# Designing a minibinder against a bacterial thioesterase superfamily protein

The target is a thioesterase superfamily protein from bacteria.

Target sequence: MSAIQDLYAPEYSHCWGCGAAHPYGLHLKSYLSDDHAYCYCHHTPDAVYTGGVPDNLYGGFIAMLFDCHGTAAAAALYLAAHEEELTAESLQRFITAHLEVDYLAPTPMGVELEIRAYPVEVTDRKVILSLELHCGERITARGKMVAVKHRRPAAE

Starting binder sequence: NNEGGLDVTDDMSMEELYAIARRLHAAIEATLREAEGRAGTPQDRENVERIRRLRNFLQMSFVIRDRNILRRFLRRITERFRAFRREVFQ

Modelled complex:
């Protein structure tokens, strides 16, 4: 199964967080679940991304995880709502119009994290998502994203 | 009954479509319990997972806010549900 970001058009593959073509980026990979009900991404942050306390992950890094995963999830869940197959040809670009992050507890360094995105609202041009950052059995942050469809197709 | 009252028409309102979604959810839940009661072979267990995934996917219907998208979605899920029942329960 291909990661959602691997299906992005080449001209939209340069994000530092998740762009497959960024030479120095993290190359975050997001996937649609088997039941098509949510999207997920796993990532272990590099040890350099500490917050103000060395044992804890930088809060801005969490917001970046939510932003990158959220726009990918919006594109996949939009297609799921339309009963359309997720392919490079069908994928439509979504961009962040709004992102909120609630930091519930410190996220320790050195742990493989799972970011989950669930649809909250789907219209023709917009997807609203709820986001969760899972650190083992605990959710250490929650987010909300409003993603809107980009007007210019990747081929243009 | 669980299989009746699932027909989606072109002129249904959002509220009528959500009512269809709730009926479909109840029918799928009942079928899931039926499938779980038969789970003795690998195929039986795979059938349980198939209908469980369909139930989970149906939750999308409750977040769709566009009438045309929801109408199409529900028709397709109903078709998949009926096909599952014919294949597994005849």
């Amino acid at each position: 199964m291909s990661a959602i970001q691997d299906l992005y058009a080449p001209e939209y593959s340069h994000c530092w967080g998740c762009g497959a073509a960024h030479p120095y980026g993290l190359h975050l990979k997001s996937y649609l679940s088997d039941d098509h009900a949510y999207c997920y991404c796993h990532h272990t942050p590099d040890a350099v991304y500490t917050g103000g306390v060395p044992d804890n992950l930088y809060g801005g890094f969490i917001a970046m995880l939510f932003d990158c995963h959220g726009t990918a999830a919006a594109a996949a869940l939009y297609l799921a709502a339309h009963e359309e197959e997720l392919t490079a040809e069908s994928l439509q670009r979504f961009i962040t119009a709004h992102l909120e992050v609630d930091y519930l507890a410190p996220t320790p360094m050195g742990v493989e994290l799972e970011i989950r995105a669930y649809p909250v609202e789907v219209t023709d041009r917009k997807v609203i998502l709820s986001l969760e950052l899972h650190c083992g059995e605990r959710i250490t942050a929650r987010g909300k994203m409003v993603a809107v469809k980009h007007r210019r197709p990747a081929a243009e | 009954n669980n299989e009746g009252g699932l027909d989606v028409t072109d002129d249904m309102s959002m509220e009528e479509l959500y009512a269809i979604a709730r009926r479909l959810h109840a029918a799928i839940e009942a079928t899931l319990r039926e499938a779980e009661g038969r789970a003795g072979t690998p195929q039986d267990r795979e059938n349980v997972e198939r209908i469980r995934r369909l139930r989970n996917f149906l939750q999308m219907s409750f977040v769709i806010r566009d009438r045309n998208i929801l109408r199409r979605f529900l028709r397709r899920i109903t078709e998949r549900f009926r096909a599952f029942r014919r294949e597994v329960f005849q």

All structures and binding outcomes here are computational predictions, and none has been measured.

## Round 1: R53K/R65M/I77K

In the starting binder, R53 on helix 2 rests against target D34 and D35. Loop residue R65 touches target E121 and makes a backbone hydrogen bond with V122, while I77 on helix 3 grazes target E83.

The variant is far inferior by the score, so the starting design remains the parent. No reliable complex is predicted, and the three effects cannot be separated.

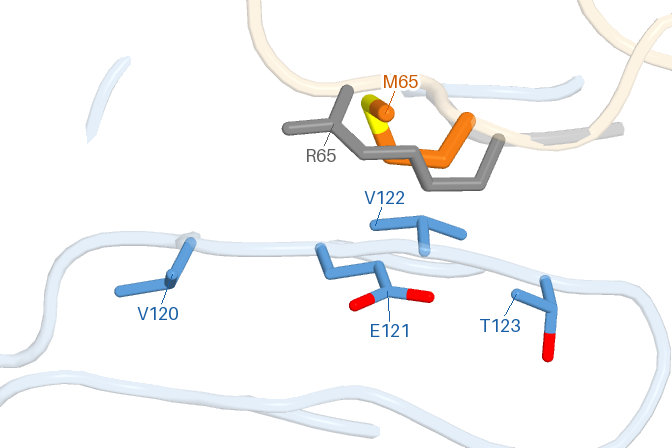
R65M near target V120, E121, V122 and T123, with the old side chain gray, the new one orange and target residues blue. Throughout, dashed lines are the polar contacts of just the one model drawn; the discussion ignores those that don't recur across predictions.

## Round 2: S61A

Binder S61, on helix 2, has no consistent contact with the target.

By the score, S61A is superior and becomes the parent. Alanine makes no consistent contact either, so contacts do not explain the gain. Its greater helix propensity may help steady helix 2.

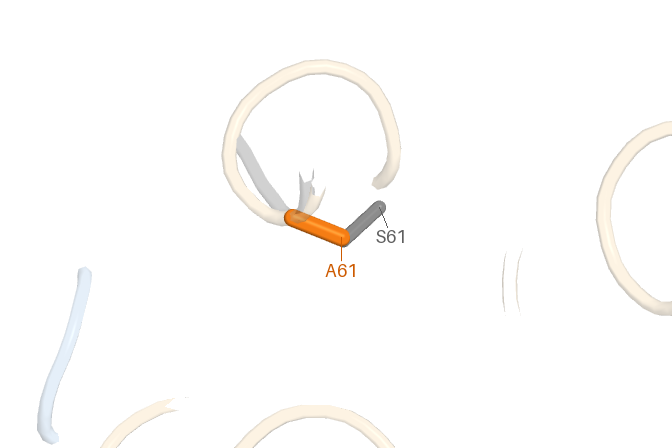
S61A, with no target residue near enough to draw.

## Round 3: F57L/F73Q

Binder F57, on helix 2, lies against target H36, A80 and E83. F73, on helix 3, touches target A81.

This pair proves far inferior by the score and is dropped. L57 retains only target H36, Q73 meets target E83 instead of A81, and binder R53 loses target D34. Removing both rings probably leaves the target's small, nonpolar alanines poorly covered.

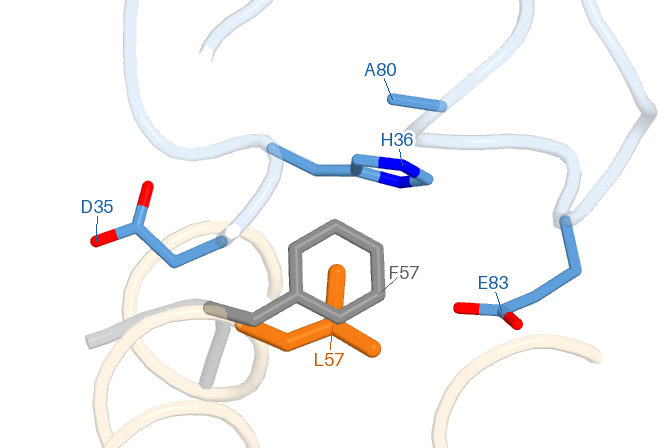
F57L beside target D35, H36, A80 and E83.

## Round 4: F57I/I69Y

Isoleucine replaces the binder ring that spans target H36, A80 and E83. Tyrosine replaces I69, which sits on helix 3 against target A81 and H82.

The result is far inferior by the score, and the parent stays. The binder has no dependable placement. A β-branched residue may suit helix 2 poorly, or tyrosine may crowd the target helix.

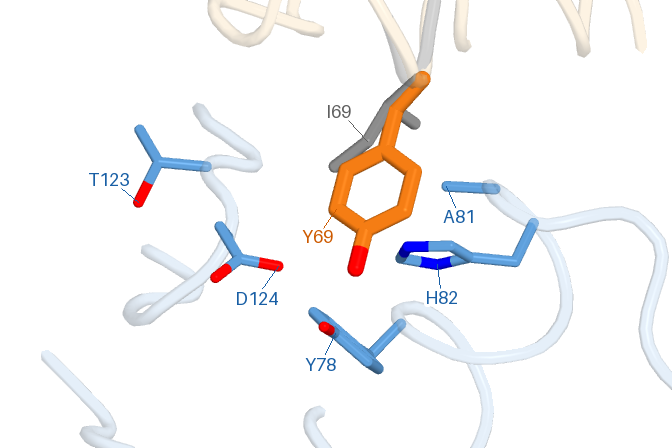
I69Y overlaid on the parent's pose, near target Y78, A81, H82, T123 and D124.

## Round 5: F57D

Only binder F57 changes, trading its ring beside target H36, A80 and E83 for a short acidic side chain.

By the score it is far inferior, and it is discarded. No convincing complex forms in the prediction. Aspartate likely gives up packing while bringing negative charge near target D35 and E83.

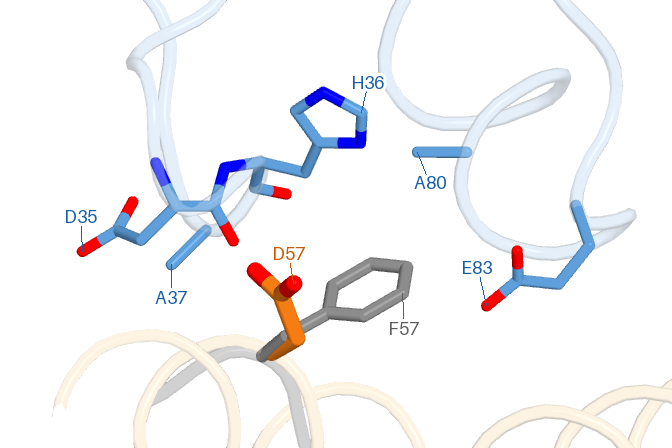
F57D overlaid on the parent's pose, near target D35, H36, A80 and E83.

## Round 6: M60H/D66E

Binder M60 reaches from helix 2 to target L77, A81 and P119. Loop residue D66 only brushes target V122 and D124.

The parent is kept, as this variant is far inferior by the score. Its docking is uncertain. A rigid, polar histidine plausibly fits the nonpolar patch worse than flexible methionine, though M60H is not tested alone.

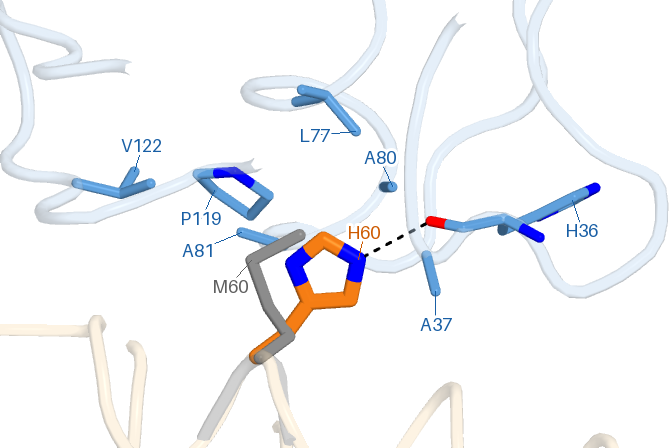
M60H among target L77, A80, A81 and P119.

## Round 7: R76K

Binder R76, on helix 3, leans against target E83.

The score is essentially unchanged, and the substitution is not kept. K76 touches the same glutamate, suggesting that either long, positive side chain serves here.

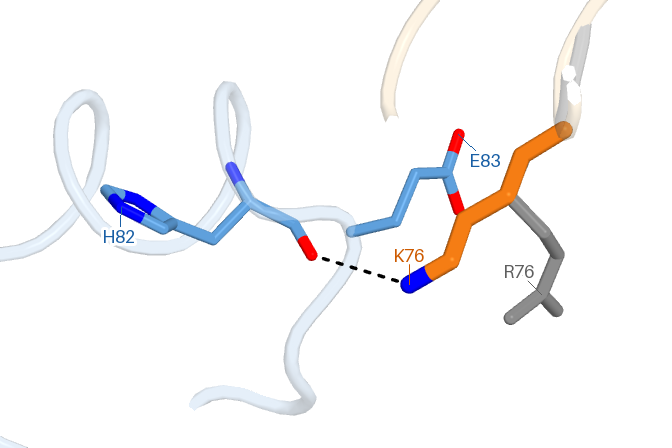
R76K near target H82 and E83.

## Round 8: V8I/F57R/V63A

Binder V8 is a loop residue with no lasting target contact, while F57 covers target H36, A80 and E83. V63, at the end of helix 2, touches target P119 and V120 and shares a backbone hydrogen bond with V122.

The combination is superior by the score, and all three substitutions carry forward. R57 contacts target D35 and H36, hydrogen-bonds to H36 and forms a salt bridge with E83. A63 keeps valine's contacts, and I8 gains none. Binder R72 adds a salt bridge to target E84, and binder F73 now reaches E83. Arginine's fit to this acidic area is a likely contributor, although no variant isolates it.

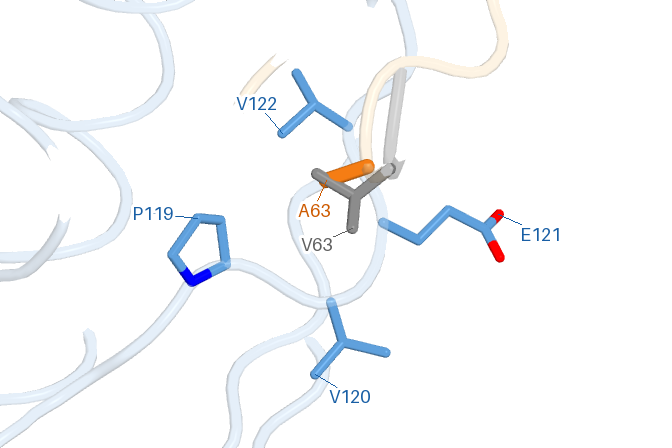
V63A against target P119, V120, E121 and V122.

## Round 9: R53H/R57Y

Binder R53 touches target D34 and D35, and R57 engages target D35, H36 and E83.

Replacing both is inferior by the score, so the arginines stay. H53 keeps both aspartate contacts. Y57 lies against target H36, A80 and E83, hydrogen-bonding to E83 and the A80 backbone. However, the salt bridges from binder positions 57 and 72 disappear, suggesting that the new hydrogen bonds do not make up for lost positive charge.

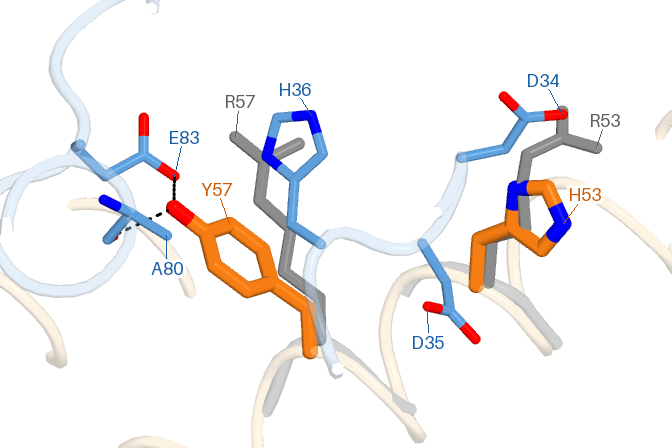
R53H/R57Y near target D34, D35, H36, A80 and E83.

## Round 10: N56S/A63E

On helix 2, binder N56 touches and hydrogen-bonds to target D35. A63 lies along the target strand at P119, V120 and V122.

This variant is far inferior by the score and is set aside. Its position on the target is unresolved. Serine may be too short to reach D35, or the new glutamate may be repelled by target E121.

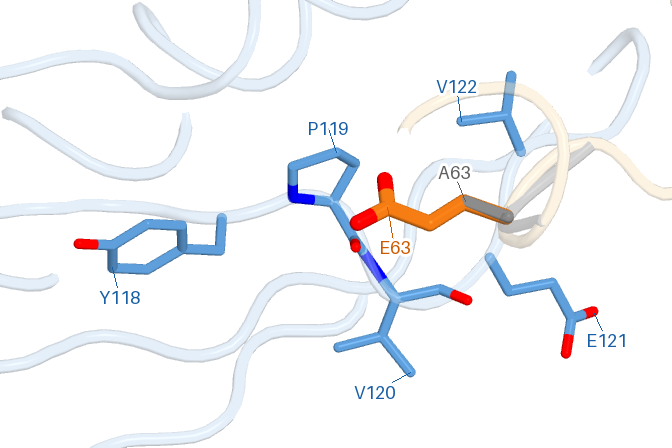
A63E overlaid on the parent's pose, beside target Y118 through V122.

## Round 11: R53F/N56L/R76D

All three binder residues face target acids: R53 meets D34 and D35, N56 hydrogen-bonds to D35, and R76 touches E83.

By the score, the variant is far inferior to the parent, which is retained. No trustworthy arrangement emerges. Removing two positive charges and a hydrogen-bonding amide while adding an acid probably spoils the match to this negative surface.

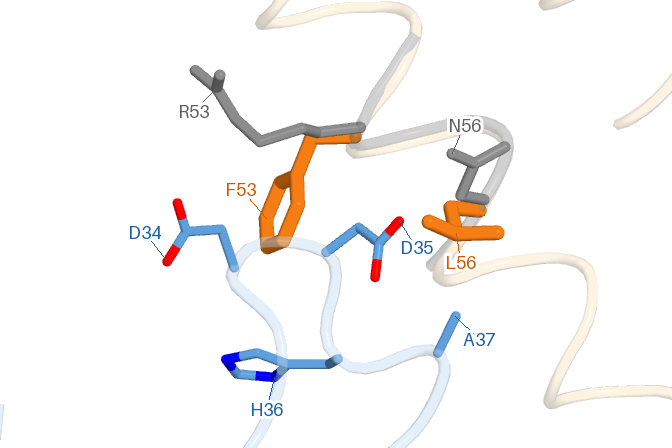
R53F/N56L overlaid on the parent's pose, near target D34, D35, H36 and A37.

## Round 12: R76K/I77Q

These neighbors on binder helix 3 both face target E83, which R76 contacts and I77 scarcely reaches.

The pair is superior by the score and becomes the parent. K76 preserves the contact, and Q77 adds a hydrogen bond to E83. Since R76K alone makes little difference on an earlier parent, glutamine's amide is the likelier source of the gain.

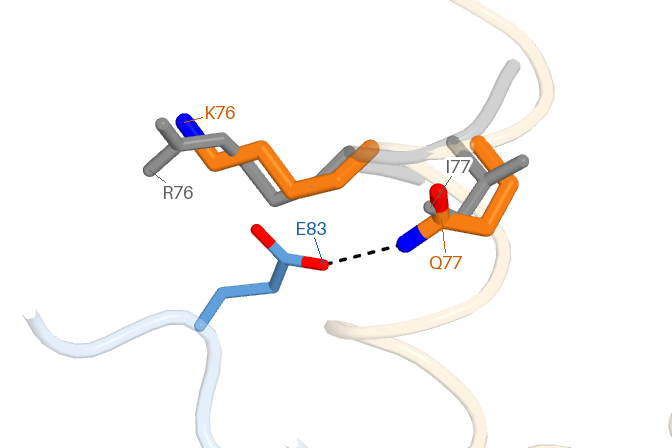
R76K/I77Q beside target E83.

## Round 13: F73L/K76R

Binder F73 now rests on target A81 and E83, and K76 also touches E83.

The variant comes out inferior by the score and is not adopted. Both positions keep their partners, binder M60 gains target A80, and binder R72 hydrogen-bonds to the backbone of target H82. These contacts do not explain the decline. Given round 7, leucine filling the space less well than phenylalanine is the more plausible cause.

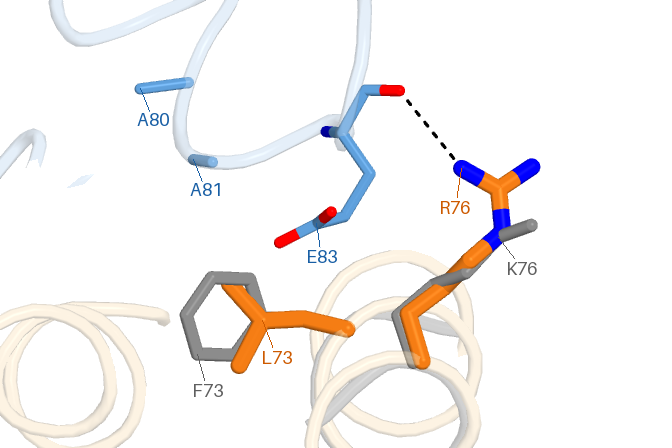
F73L/K76R near target A80, A81 and E83.

## Round 14: R57K/I69Q

Binder R57 touches and hydrogen-bonds to target H36 and pairs with E83. I69 covers target A81 and H82.

By the score this pair is inferior, leaving the parent in place. K57 keeps the hydrogen bond and salt bridge but loses the packing against H36, and Q69 loses A81. Binder R65 gains a salt bridge to target E121, which apparently cannot offset the reduced packing.

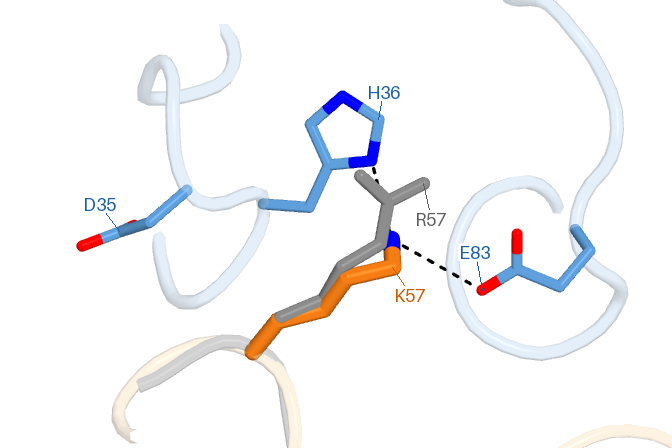
R57K near target D35, H36 and E83.

## Round 15: R57I/M60R/K76V

Binder R57 links target H36 and E83, M60 occupies the patch at target L77, A81 and P119, and K76 meets target E83.

The triple substitution is far inferior by the score and is dropped. The prediction settles on no clear complex. Plausibly the chemistry is reversed, with charge facing the nonpolar patch and nonpolar groups facing the acid.

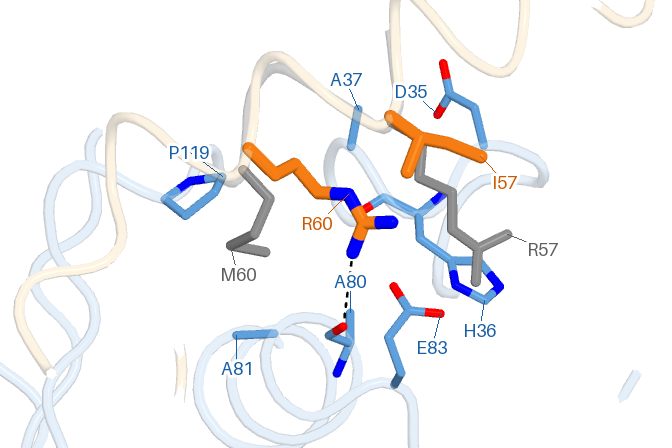
R57I/M60R near target H36, A80, A81, E83 and P119.

## Round 16: R65K

In the binder loop, R65 touches target E121 and T123 and hydrogen-bonds through its backbone to V122.

Lysine is about level by the score, so R65 stays. K65 preserves all these contacts, as expected if the backbone and a long side chain matter more than arginine's tip.

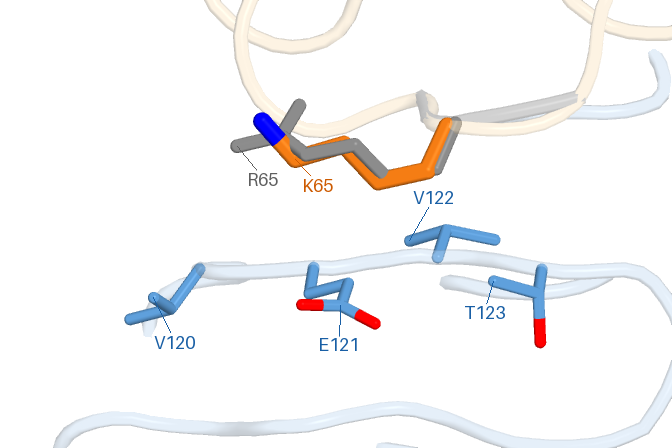
R65K along target V120, E121, V122 and T123.

## Round 17: A63K/D66E

Binder A63 contacts target P119 and V120 and the V122 backbone, while D66 only skims V122.

The variant is comparable to the parent by the score and is not carried forward. K63 keeps alanine's contacts. E66 reaches target T123 and D124 and hydrogen-bonds to the D124 backbone, and binder R72 bonds to the backbone of target H82. Repulsion between E66 and D124 may cancel these gains.

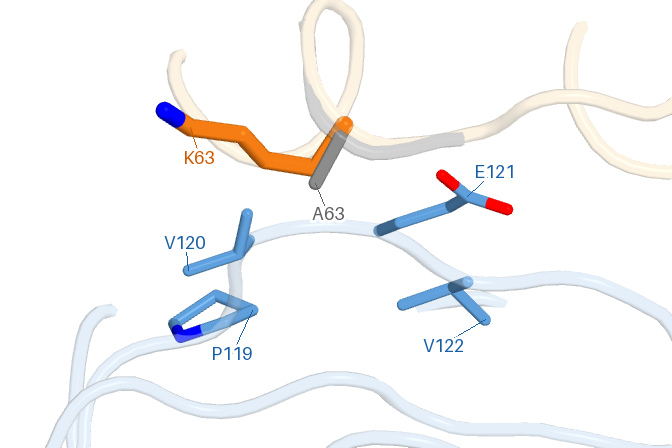
A63K beside target P119, V120, E121 and V122.

## The final design

The best design comes from round 12 and carries V8I/F57R/S61A/V63A/R76K/I77Q. It is far superior to the start by the score, and its interface is predicted with confidence.

Final binder sequence: NNEGGLDITDDMSMEELYAIARRLHAAIEATLREAEGRAGTPQDRENVERIRRLRNRLQMAFAIRDRNILRRFLRKQTERFRAFRREVFQ

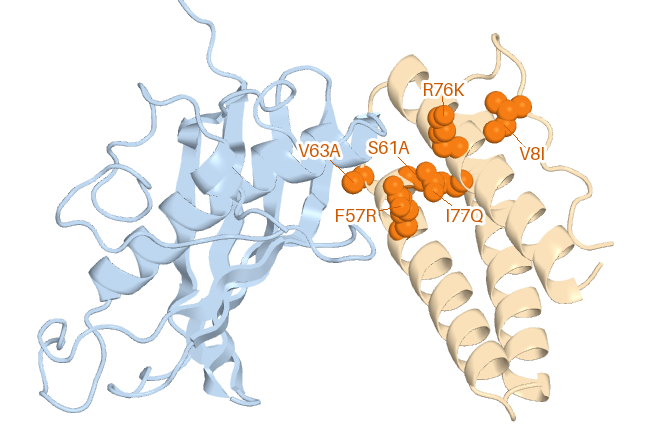
The final complex, with the target pale blue, the binder pale orange and side chains that differ from the start as orange spheres.

## What this target wants from a binder

The predictions favor positive charges and hydrogen-bond donors facing the target's acids. Binder R53 and N56 serve the target's D34 and D35 loop, while binder R57, K76, Q77 and R80 surround target E83. Position 57 appears to need size and reach: phenylalanine is workable, and arginine spans target H36 and E83 in the best design.

The favored core is nonpolar, with binder M60 on target L77, A81 and P119, and binder I64, I69 and F73 around A81. Binder positions 63 and 65 hold target V122 through their backbones, which may explain why valine, alanine or lysine fits at 63, and arginine or lysine at 65.

The clearest thing to avoid is aspartate at binder position 57. On the less certain evidence of combined substitutions, the predictions also disfavor acids at 63 or 76, polar residues at 60, 69 or 73, leucine or isoleucine at 57, and the loss of R53, N56 or the F73 ring.